Minibinder variants against Aeropyrum pernix DNA-directed RNA polymerase subunit Rpo6

Target sequence: MKIGPPYLTKYERARIIGVRAFQLSIGAPPLVDPERAGSRNPLDIARYEVDNGILPVSIYRYLPGGGGQSLSLSRLVELAREILGSEYV

Starting binder, 89 residues: QLSILEILMKFALFTIREFFDADDDDLDIDEDEEEEMEEEAEEMIKKIKSKKLSPEERVKIYDSIMNKVFSKFLLKRNKPLTKIKFKNQ

A model of the two together, with the target as the first chain:
């Protein structure tokens, strides 16, 4: 049984962007050239990294009654593009 | 010259606002809920006693606050909860 949709939810997106931007602001190196992201701003870099599935992030979705599923960020972004097309994100 | 509390607040507000700014909205949310979440996050941050915090501790406290604030919102709507892990690579 799969939990949640075959794409990164807006909640998950917001959470990951926030954590990543925080990491960048305290000195973590970007995984993309800031020129490609169009900004040296940690928030903009984080958005780029998340929306392009670049981060080595594991997402664990679960329900209060039990049951959980672990997914990678890159796989969710890949699935969304395959299923929803380029309009996704 | 940002204090630790100001940095935590900056990223907490960013995350909440990023969530509410998304265009794809299957969730029934309104402007009052965004304000309530922002106020709750602020209250939690203000209760943190002033101590020197390592970069890792700052990120963990931020993530813990976000988890608590969003869990209340998600459970109310029977949406899945999420844990996020960055891989060490």
């Amino acid at each position: 049984m799969k939990i949640g949709p075959p794409y990164l939810t807006k909640y998950e997106r917001a959470r990951i962007i926030g954590v990543r931007a925080f990491q960048l602001s305290i000195g973590a190196p970007p995984l993309v050239d800031p020129e490609r992201a169009g900004s040296r701003n940690p928030l903009d870099i984080a958005r780029y990294e998340v929306d392009n599935g670049i981060l080595p992030v594991s997402i664990y979705r679960y329900l209060p009654g039990g049951g959980g599923q672990s997914l990678s960020l890159s796989r969710l972004v890949e699935l969304a593009r395959e299923i929803l097309g380029s309009e996704y994100v | 010259q940002l204090s630790i509390l100001e940095i935590l607040m900056k990223f907490a507000l960013f995350t909440i606002r990023e969530f509410f700014d998304a265009d794809d909205d299957d969730l029934d949310i309104d402007e009052d809920e965004e304000e309530e979440m922002e106020e709750e996050a602020e209250e939690m941050i203000k209760k943190i006693k002033s101590k020197k915090l390592s970069p890792e501790e700052r990120v963990k406290i931020y993530d813990s606050i976000m988890n608590k604030v969003f869990s209340k919102f998600l459970l109310k709507r029977n949406k899945p909860l999420t844990k996020i892990k960055f891989k060490n690579q």

The site has a helical face and a strand edge. Binder helices 1 and 3 lie against the target helix running from Lys10 to Ile26, with nonpolar side chains gathered around target Tyr11 and Phe22. Binder Glu18 forms salt bridges with target Arg13 and Arg47, and binder Asp63 with target Arg15. Binder residues 81 to 87 pair through backbone hydrogen bonds with the target segment from Pro56 to Tyr62.

All structures and binding outcomes here are computer predictions, not measurements. Each variant is built on and compared with the baseline, the best design so far, and its mutations carry forward only if it becomes the new baseline.

1. Together, p.Phe11Asp and p.Thr82Pro are predicted to impair binding severely. Binder Phe11 covers target Ala21, Phe22 and Ser25, whereas aspartate reaches only Phe22, hydrogen bonding to its backbone. Pro82 loses threonine's hydrogen bond to target Glu12 and its contact with target Tyr11. Both a charge on a nonpolar patch and a proline in a paired strand are plausible causes.

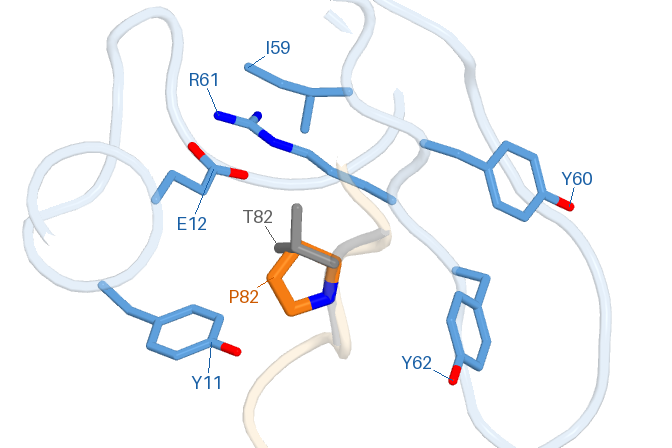
p.Thr82Pro near target Tyr11, Glu12 and Ile59 to Tyr62, with the old side chain gray, the new one orange and target residues blue. Throughout, dashed lines are the polar contacts of just the one model drawn; the text goes by what most predictions agree on, which may be fewer bonds.

2. The combination p.Leu8Met, p.Pro80Trp and p.Thr82Trp is expected to reduce affinity. Binder Met8 stays on target Phe22. Trp80 leaves target Leu63 and spreads over the target's N-terminal residues and Arg61, while Trp82 adds target Arg15 and Arg61 but loses the Glu12 hydrogen bond. The large rings touch more of the target, yet may fit poorly beside the paired strands.

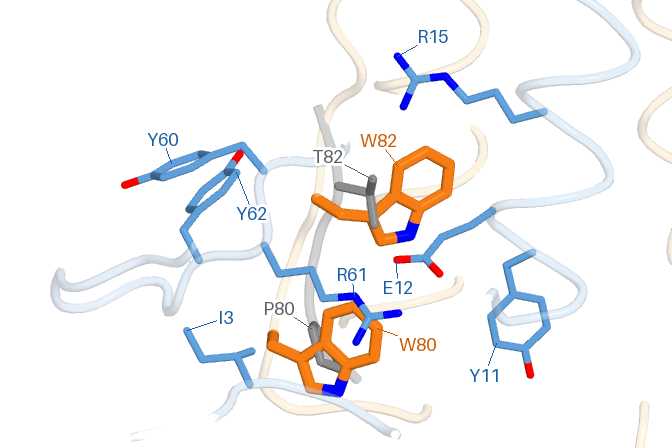
p.Thr82Trp and p.Pro80Trp among target Ile3, Tyr11, Glu12, Arg15 and Arg61.

3. A variant with p.Glu18Leu, p.Tyr62Ala and p.Lys85His is computed to be unfavorable. Binder Leu18 gives up the salt bridges and lies against target Ala14 and Ile17, and His85 keeps the backbone bond to target Ser58. Binder Ala62 retains target Phe22 but cannot reach Gly18 or Val19. Either the lost charge pairs or the missing ring could be responsible.

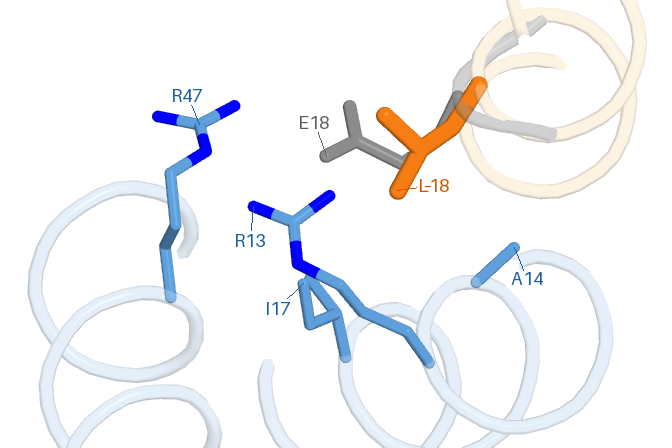
p.Glu18Leu beside target Arg13, Ala14, Ile17 and Arg47.

4. Predicted binding is essentially unchanged by p.Glu18Asp, p.Ile84Leu and p.Gln89Arg. The shorter binder Asp18 loses the salt bridges and only grazes the target, which suggests those charge pairs are dispensable. Leu84 sits against target Arg15 and Ile16 just as isoleucine does, and Arg89, at the binder's end, finds no lasting partner.

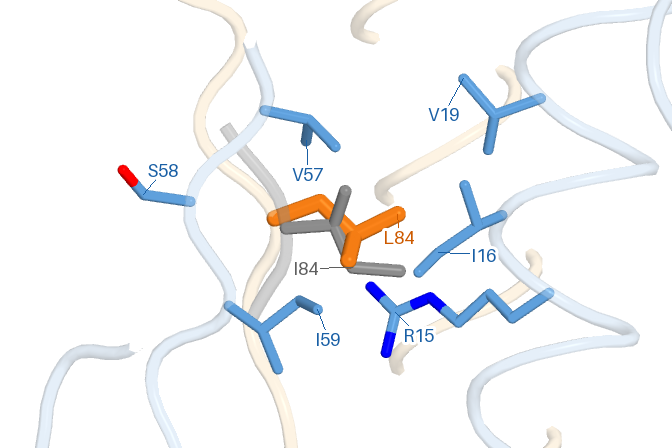
p.Ile84Leu with target Arg15, Ile16, Val19 and Val57 to Ile59.

5. Introducing p.Phe19Trp, p.Asp26Thr and p.Thr82His is computed to be neutral. Binder Trp19 loses phenylalanine's contacts with target Lys10 and Tyr11, and position 26 stays off the interface. His82 lacks the hydrogen bond to target Glu12 but touches Tyr11, Glu12 and Arg15. New contacts from binder Phe70, Phe73 and Lys79 may offset the losses.

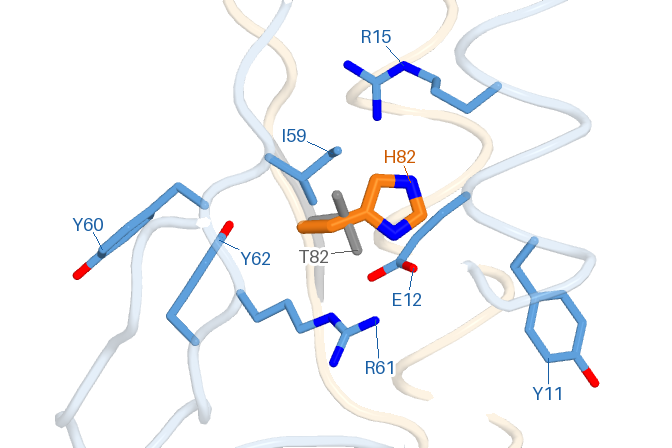
p.Thr82His beside target Tyr11, Glu12 and Arg15.

6. The set p.Tyr62Ile, p.Ile84Gln and p.Lys87Leu is predicted to diminish binding greatly. The variant cannot be placed reliably, so any explanation rests on baseline contacts. Binder position 62 loses its ring over target Gly18, Val19 and Phe22, position 84 turns polar beside target Ile16, and position 87 loses its charge near target Pro56. Their separate costs are unknown.

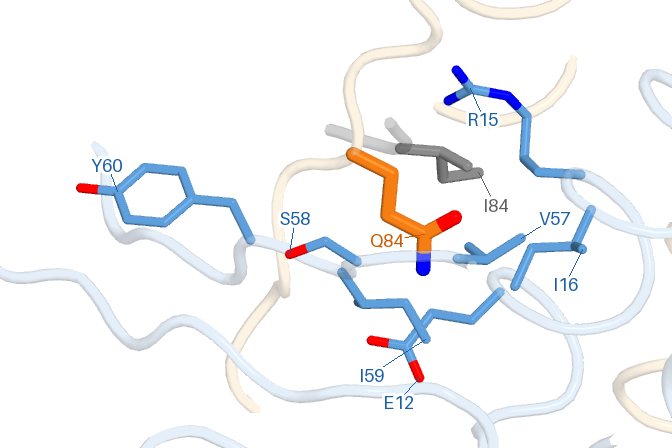
p.Ile84Gln laid onto the earlier design's pose, near target Arg15, Ile16 and Val57 to Tyr60.

7. Pairing p.Tyr62Phe with p.Leu74Met is expected to enhance affinity, and both enter the baseline. Binder Phe62 still covers target Gly18, Val19 and Phe22, and Met74 still meets target Tyr11. Removing a hydroxyl may suit the nonpolar patch, and flexible methionine may settle better against a ring, but the unchanged partners offer no clear explanation.

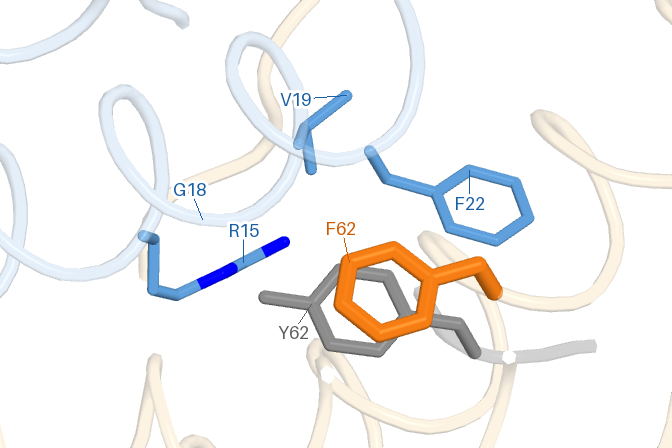
Binder p.Tyr62Phe against target Arg15, Gly18, Val19 and Phe22.

8. Jointly, p.Ser50Gly, p.Asn67Met and p.Lys72Pro are predicted to improve binding, giving a new baseline. Binder Asn67 hydrogen bonds to target Arg15, whereas methionine lies along that arginine and extends to target Tyr62. This added reach may help. Binder positions 50 and 72 have no persistent target contact, though glycine and proline could act by reshaping the backbone.

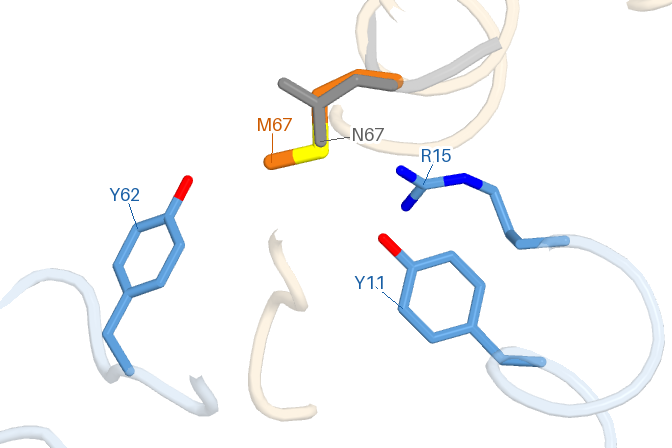
p.Asn67Met with target Tyr11, Arg15 and Tyr62.

9. The mutations p.Phe19Pro and p.Leu81Met are computed to be strongly unfavorable. Binder Met81 preserves the backbone bond and contact with target Tyr62, but Pro19 loses hold of target Lys10 and Tyr11. Farther along the helix, binder Ile7 and Phe11 come away from target Phe22, suggesting that proline disturbs how helix 1 sits.

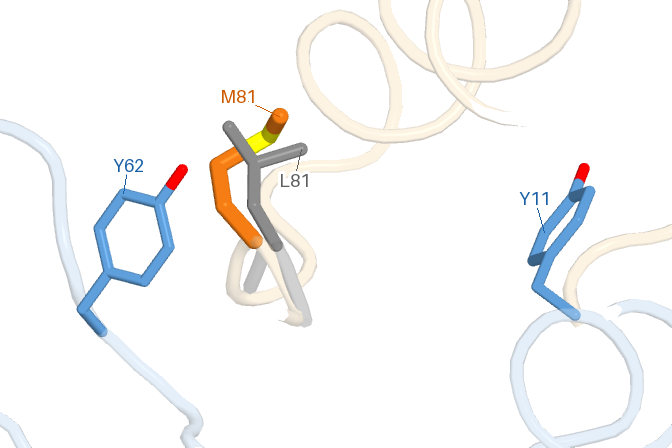
p.Leu81Met near target Tyr11 and Tyr62.

10. Combining p.Phe70Tyr, p.Thr82Gln and p.Lys83Thr is expected to reduce affinity sharply. No dependable arrangement of the complex emerges. In the baseline, binder Phe70 and Thr82 both meet target Tyr11, and Lys83 lies along target Tyr60 and Tyr62. Larger polar groups near Tyr11, or a shorter side chain at 83, might disrupt this junction.

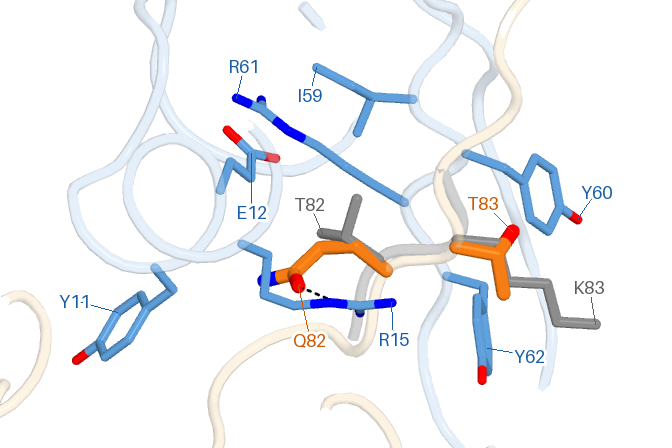
p.Thr82Gln and p.Lys83Thr with target Tyr11, Glu12, Arg15 and Ile59 to Tyr62.

11. Made together, p.Asp63Leu, p.Met74Phe and p.Ile84Leu are predicted to impair binding heavily. The binder's placement is too uncertain to read contacts. Leucine cannot replace binder Asp63's salt bridge to target Arg15, and a rigid ring at 74 may crowd target Tyr11. Leu84, tolerated in variant 4, is a less likely cause.

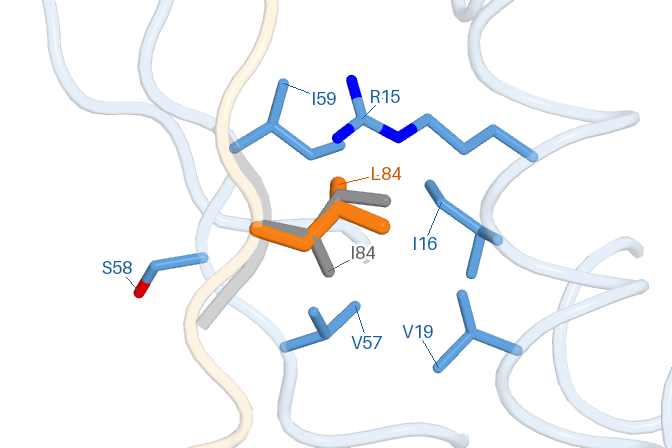
p.Ile84Leu beside target Arg15, Ile16, Val19 and Val57.

12. The trio p.Thr15Ser, p.Leu75Val and p.Ile84Val is predicted to diminish binding. Binder Ser15 exchanges contact with target Gly18 for a hydrogen bond to the target Ala14 backbone. Val75 scarcely reaches target Pro64, and Val84 keeps target Ile16 but loses Arg15. Every side chain shrinks, so looser packing is a reasonable inference.

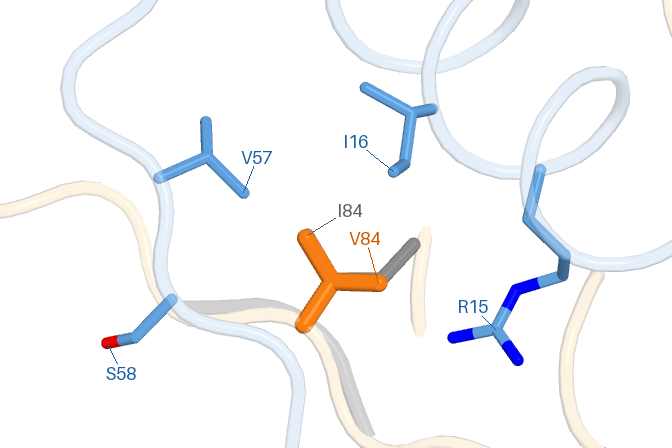
p.Ile84Val near target Arg15, Ile16, Val57 and Ser58.

13. With p.Phe62Ala, p.Ile84Leu and p.Lys85Tyr, the computed effect is highly unfavorable. Binder Leu84 keeps its partners, and Tyr85 adds contact with target Tyr60. Ala62, however, uncovers target Gly18 and Val19, as in variant 3. The repetition suggests that this shallow surface, where glycine offers no side chain, needs a large binder residue.

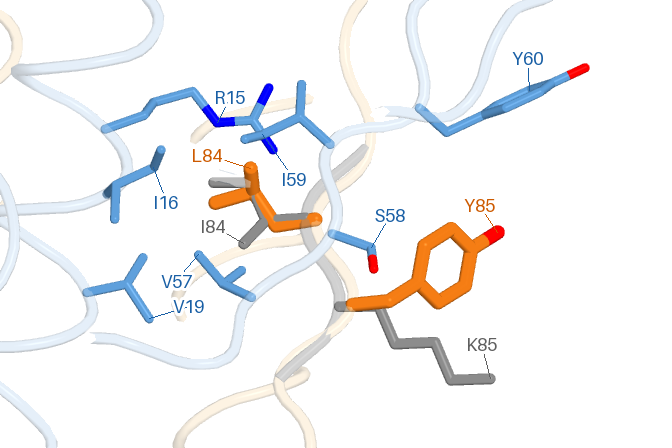
p.Ile84Leu and p.Lys85Tyr with target Arg15, Ile16, Ser58 and Tyr60.

14. Taken together, p.Glu18Leu, p.Thr82Val and p.Lys85His are predicted to boost binding, and all join the baseline. Binder Leu18 trades the salt bridges for nonpolar contact with target Ile17, keeping Ala14. Val82, shaped like threonine and well suited to strands, loses the hydrogen bond to target Glu12 but stays against Tyr11, Glu12 and Ile59. His85 preserves pairing with target Ser58. Leu18 and His85 also appear in variant 3, which casts further suspicion on Ala62 there, but no single mutation can be credited here.

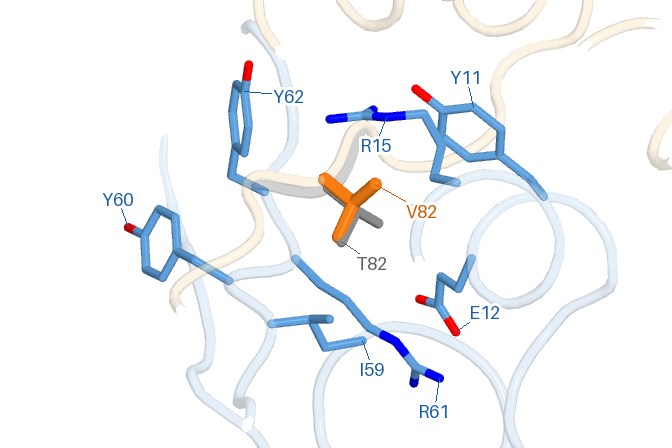
p.Thr82Val among target Tyr11, Glu12, Arg15 and Ile59.

15. A variant carrying p.Ile7Lys, p.Asp24Gly and p.Asp63Ile is expected to have much lower affinity. Its modelled complex is unreliable. In the baseline, binder Ile7 touches target Phe22, Asp24 touches target Lys10, and Asp63 pairs with target Arg15. Removal of that last salt bridge is shared with variant 11 and is the leading suspect.

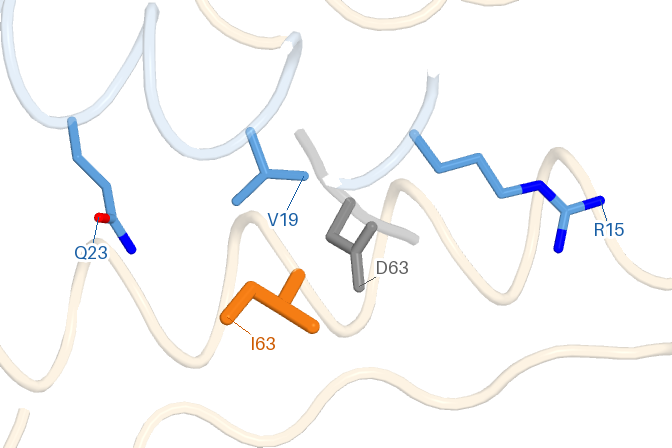
p.Asp63Ile near target Arg15, Val19 and Gln23.

16. The pair p.Ile7Lys and p.Glu34Val leaves predicted affinity about level. Binder Lys7 swaps contact with target Phe22 for a hydrogen bond to the target Ser25 backbone, and position 34 in helix 2 stays clear of the target. Lys7 thus seems unlikely to explain variant 15 by itself.

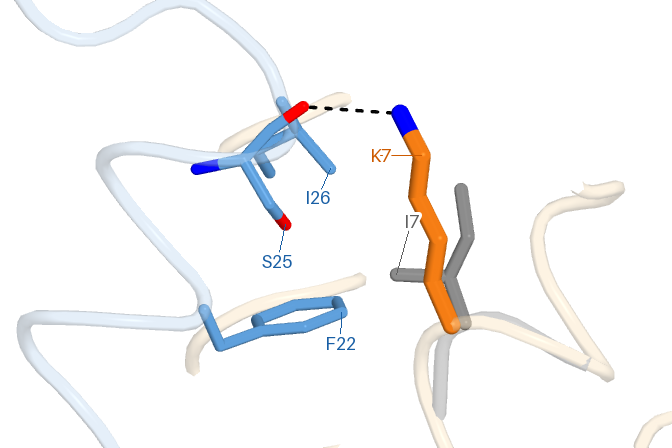
p.Ile7Lys beside target Phe22, Ser25 and Ile26.

17. For p.Asp24Gly, p.Met66Gln and p.Ile84Leu, no appreciable change in binding is computed. Binder Gly24 only brushes target Lys10, position 66 remains marginal to target Arg15, and Leu84 holds target Arg15 and Ile16. With Gly24 also tolerated, the loss of Asp63 is the best explanation for variant 15.

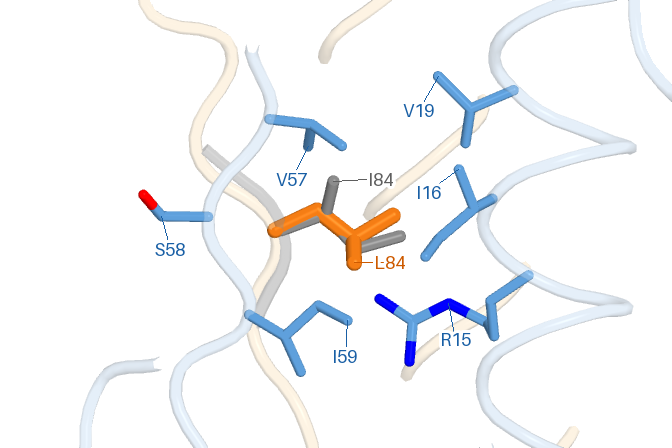
p.Ile84Leu among target Arg15, Ile16, Val19 and Ile59.

18. Introducing p.Leu75Arg with p.Pro80Trp is predicted to impair binding substantially. Binder Arg75 loses leucine's nonpolar contact with target Pro64. Trp80 again leaves target Leu63, touching Ile3, Gly4, Pro5 and Arg61. As in variant 2, proline may be the better lead-in to the binder strand, although neither variant isolates it.

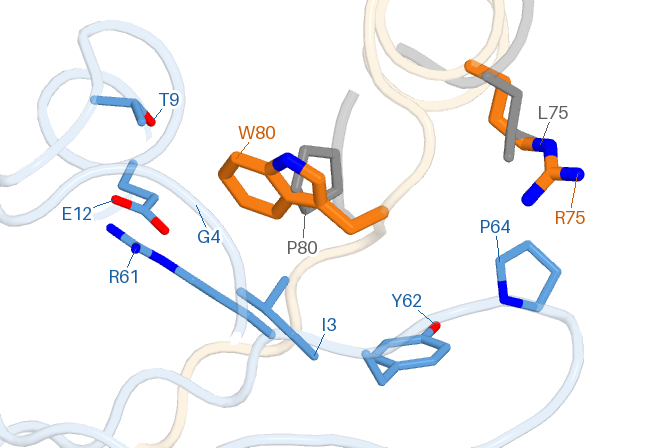
p.Pro80Trp and p.Leu75Arg with target Ile3, Gly4, Arg61 and Pro64.

19. The mutations p.Ala22Ser and p.His85Tyr are expected to leave affinity much the same. Binder Ser22 loses contact with target Lys10, while Tyr85 keeps the backbone bond to target Ser58 and adds contact with Tyr60. Lysine, histidine and tyrosine all preserve that bond, so position 85 probably contributes mainly through its backbone.

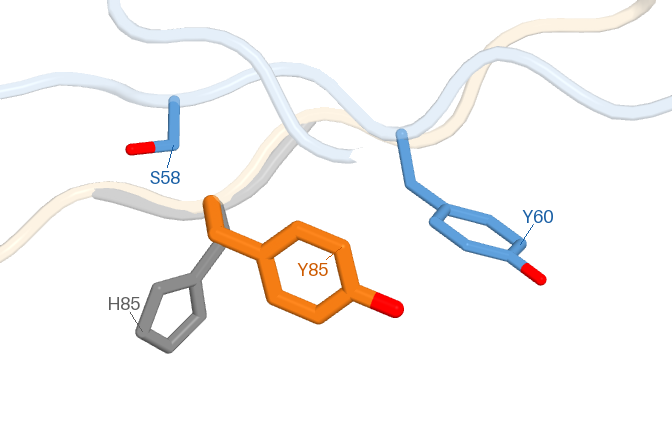
p.His85Tyr beside target Ser58 and Tyr60.

The best design overall is variant 14: QLSILEILMKFALFTIRLFFDADDDDLDIDEDEEEEMEEEAEEMIKKIKGKKLSPEERVKIFDSIMMKVFSPFMLKRNKPLVKIHFKNQ

It carries p.Glu18Leu, p.Ser50Gly, p.Tyr62Phe, p.Asn67Met, p.Lys72Pro, p.Leu74Met, p.Thr82Val and p.Lys85His. Its predicted binding is far better than that of the starting binder, and its interface is modelled with confidence.

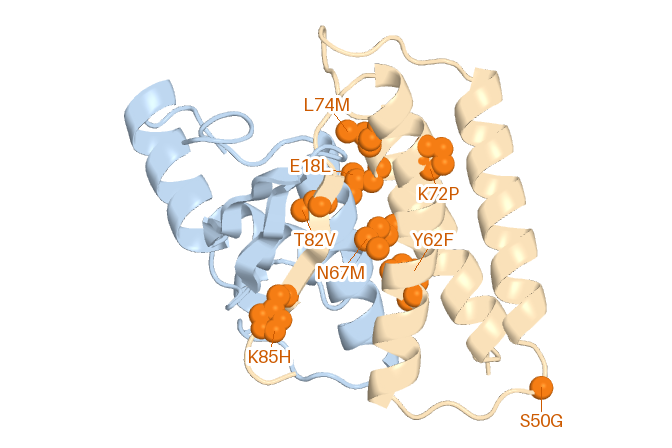
The final complex, with the target pale blue, the binder pale orange and side chains that differ from the start as orange spheres.

On the target helix, the predictions favor broad nonpolar coverage with a well-placed charge. Binder position 62 suits an aromatic ring over target Gly18, Val19 and Phe22, and binder Phe11 covers target Ala21, Phe22 and Ser25. Binder Asp63 appears important opposite target Arg15, whereas position 18 can give up its salt bridges and take leucine. Binder Phe19, Phe70 and Met74 surround target Tyr11, and Leu75 reaches target Pro64.

Along the target strand, the predictions favor intact backbone pairing from binder positions 81, 83, 85 and 87, preceded by Pro80. Compact valine fits binder position 82, isoleucine or leucine fits 84, and 85 is permissive.

The predictions argue most consistently against alanine at binder position 62, a nonpolar replacement for Asp63 and tryptophan at 80. Proline at 19 or 82, charge at 11 or 75, and a smaller or polar residue at 84 also accompany predicted losses, though always alongside other mutations.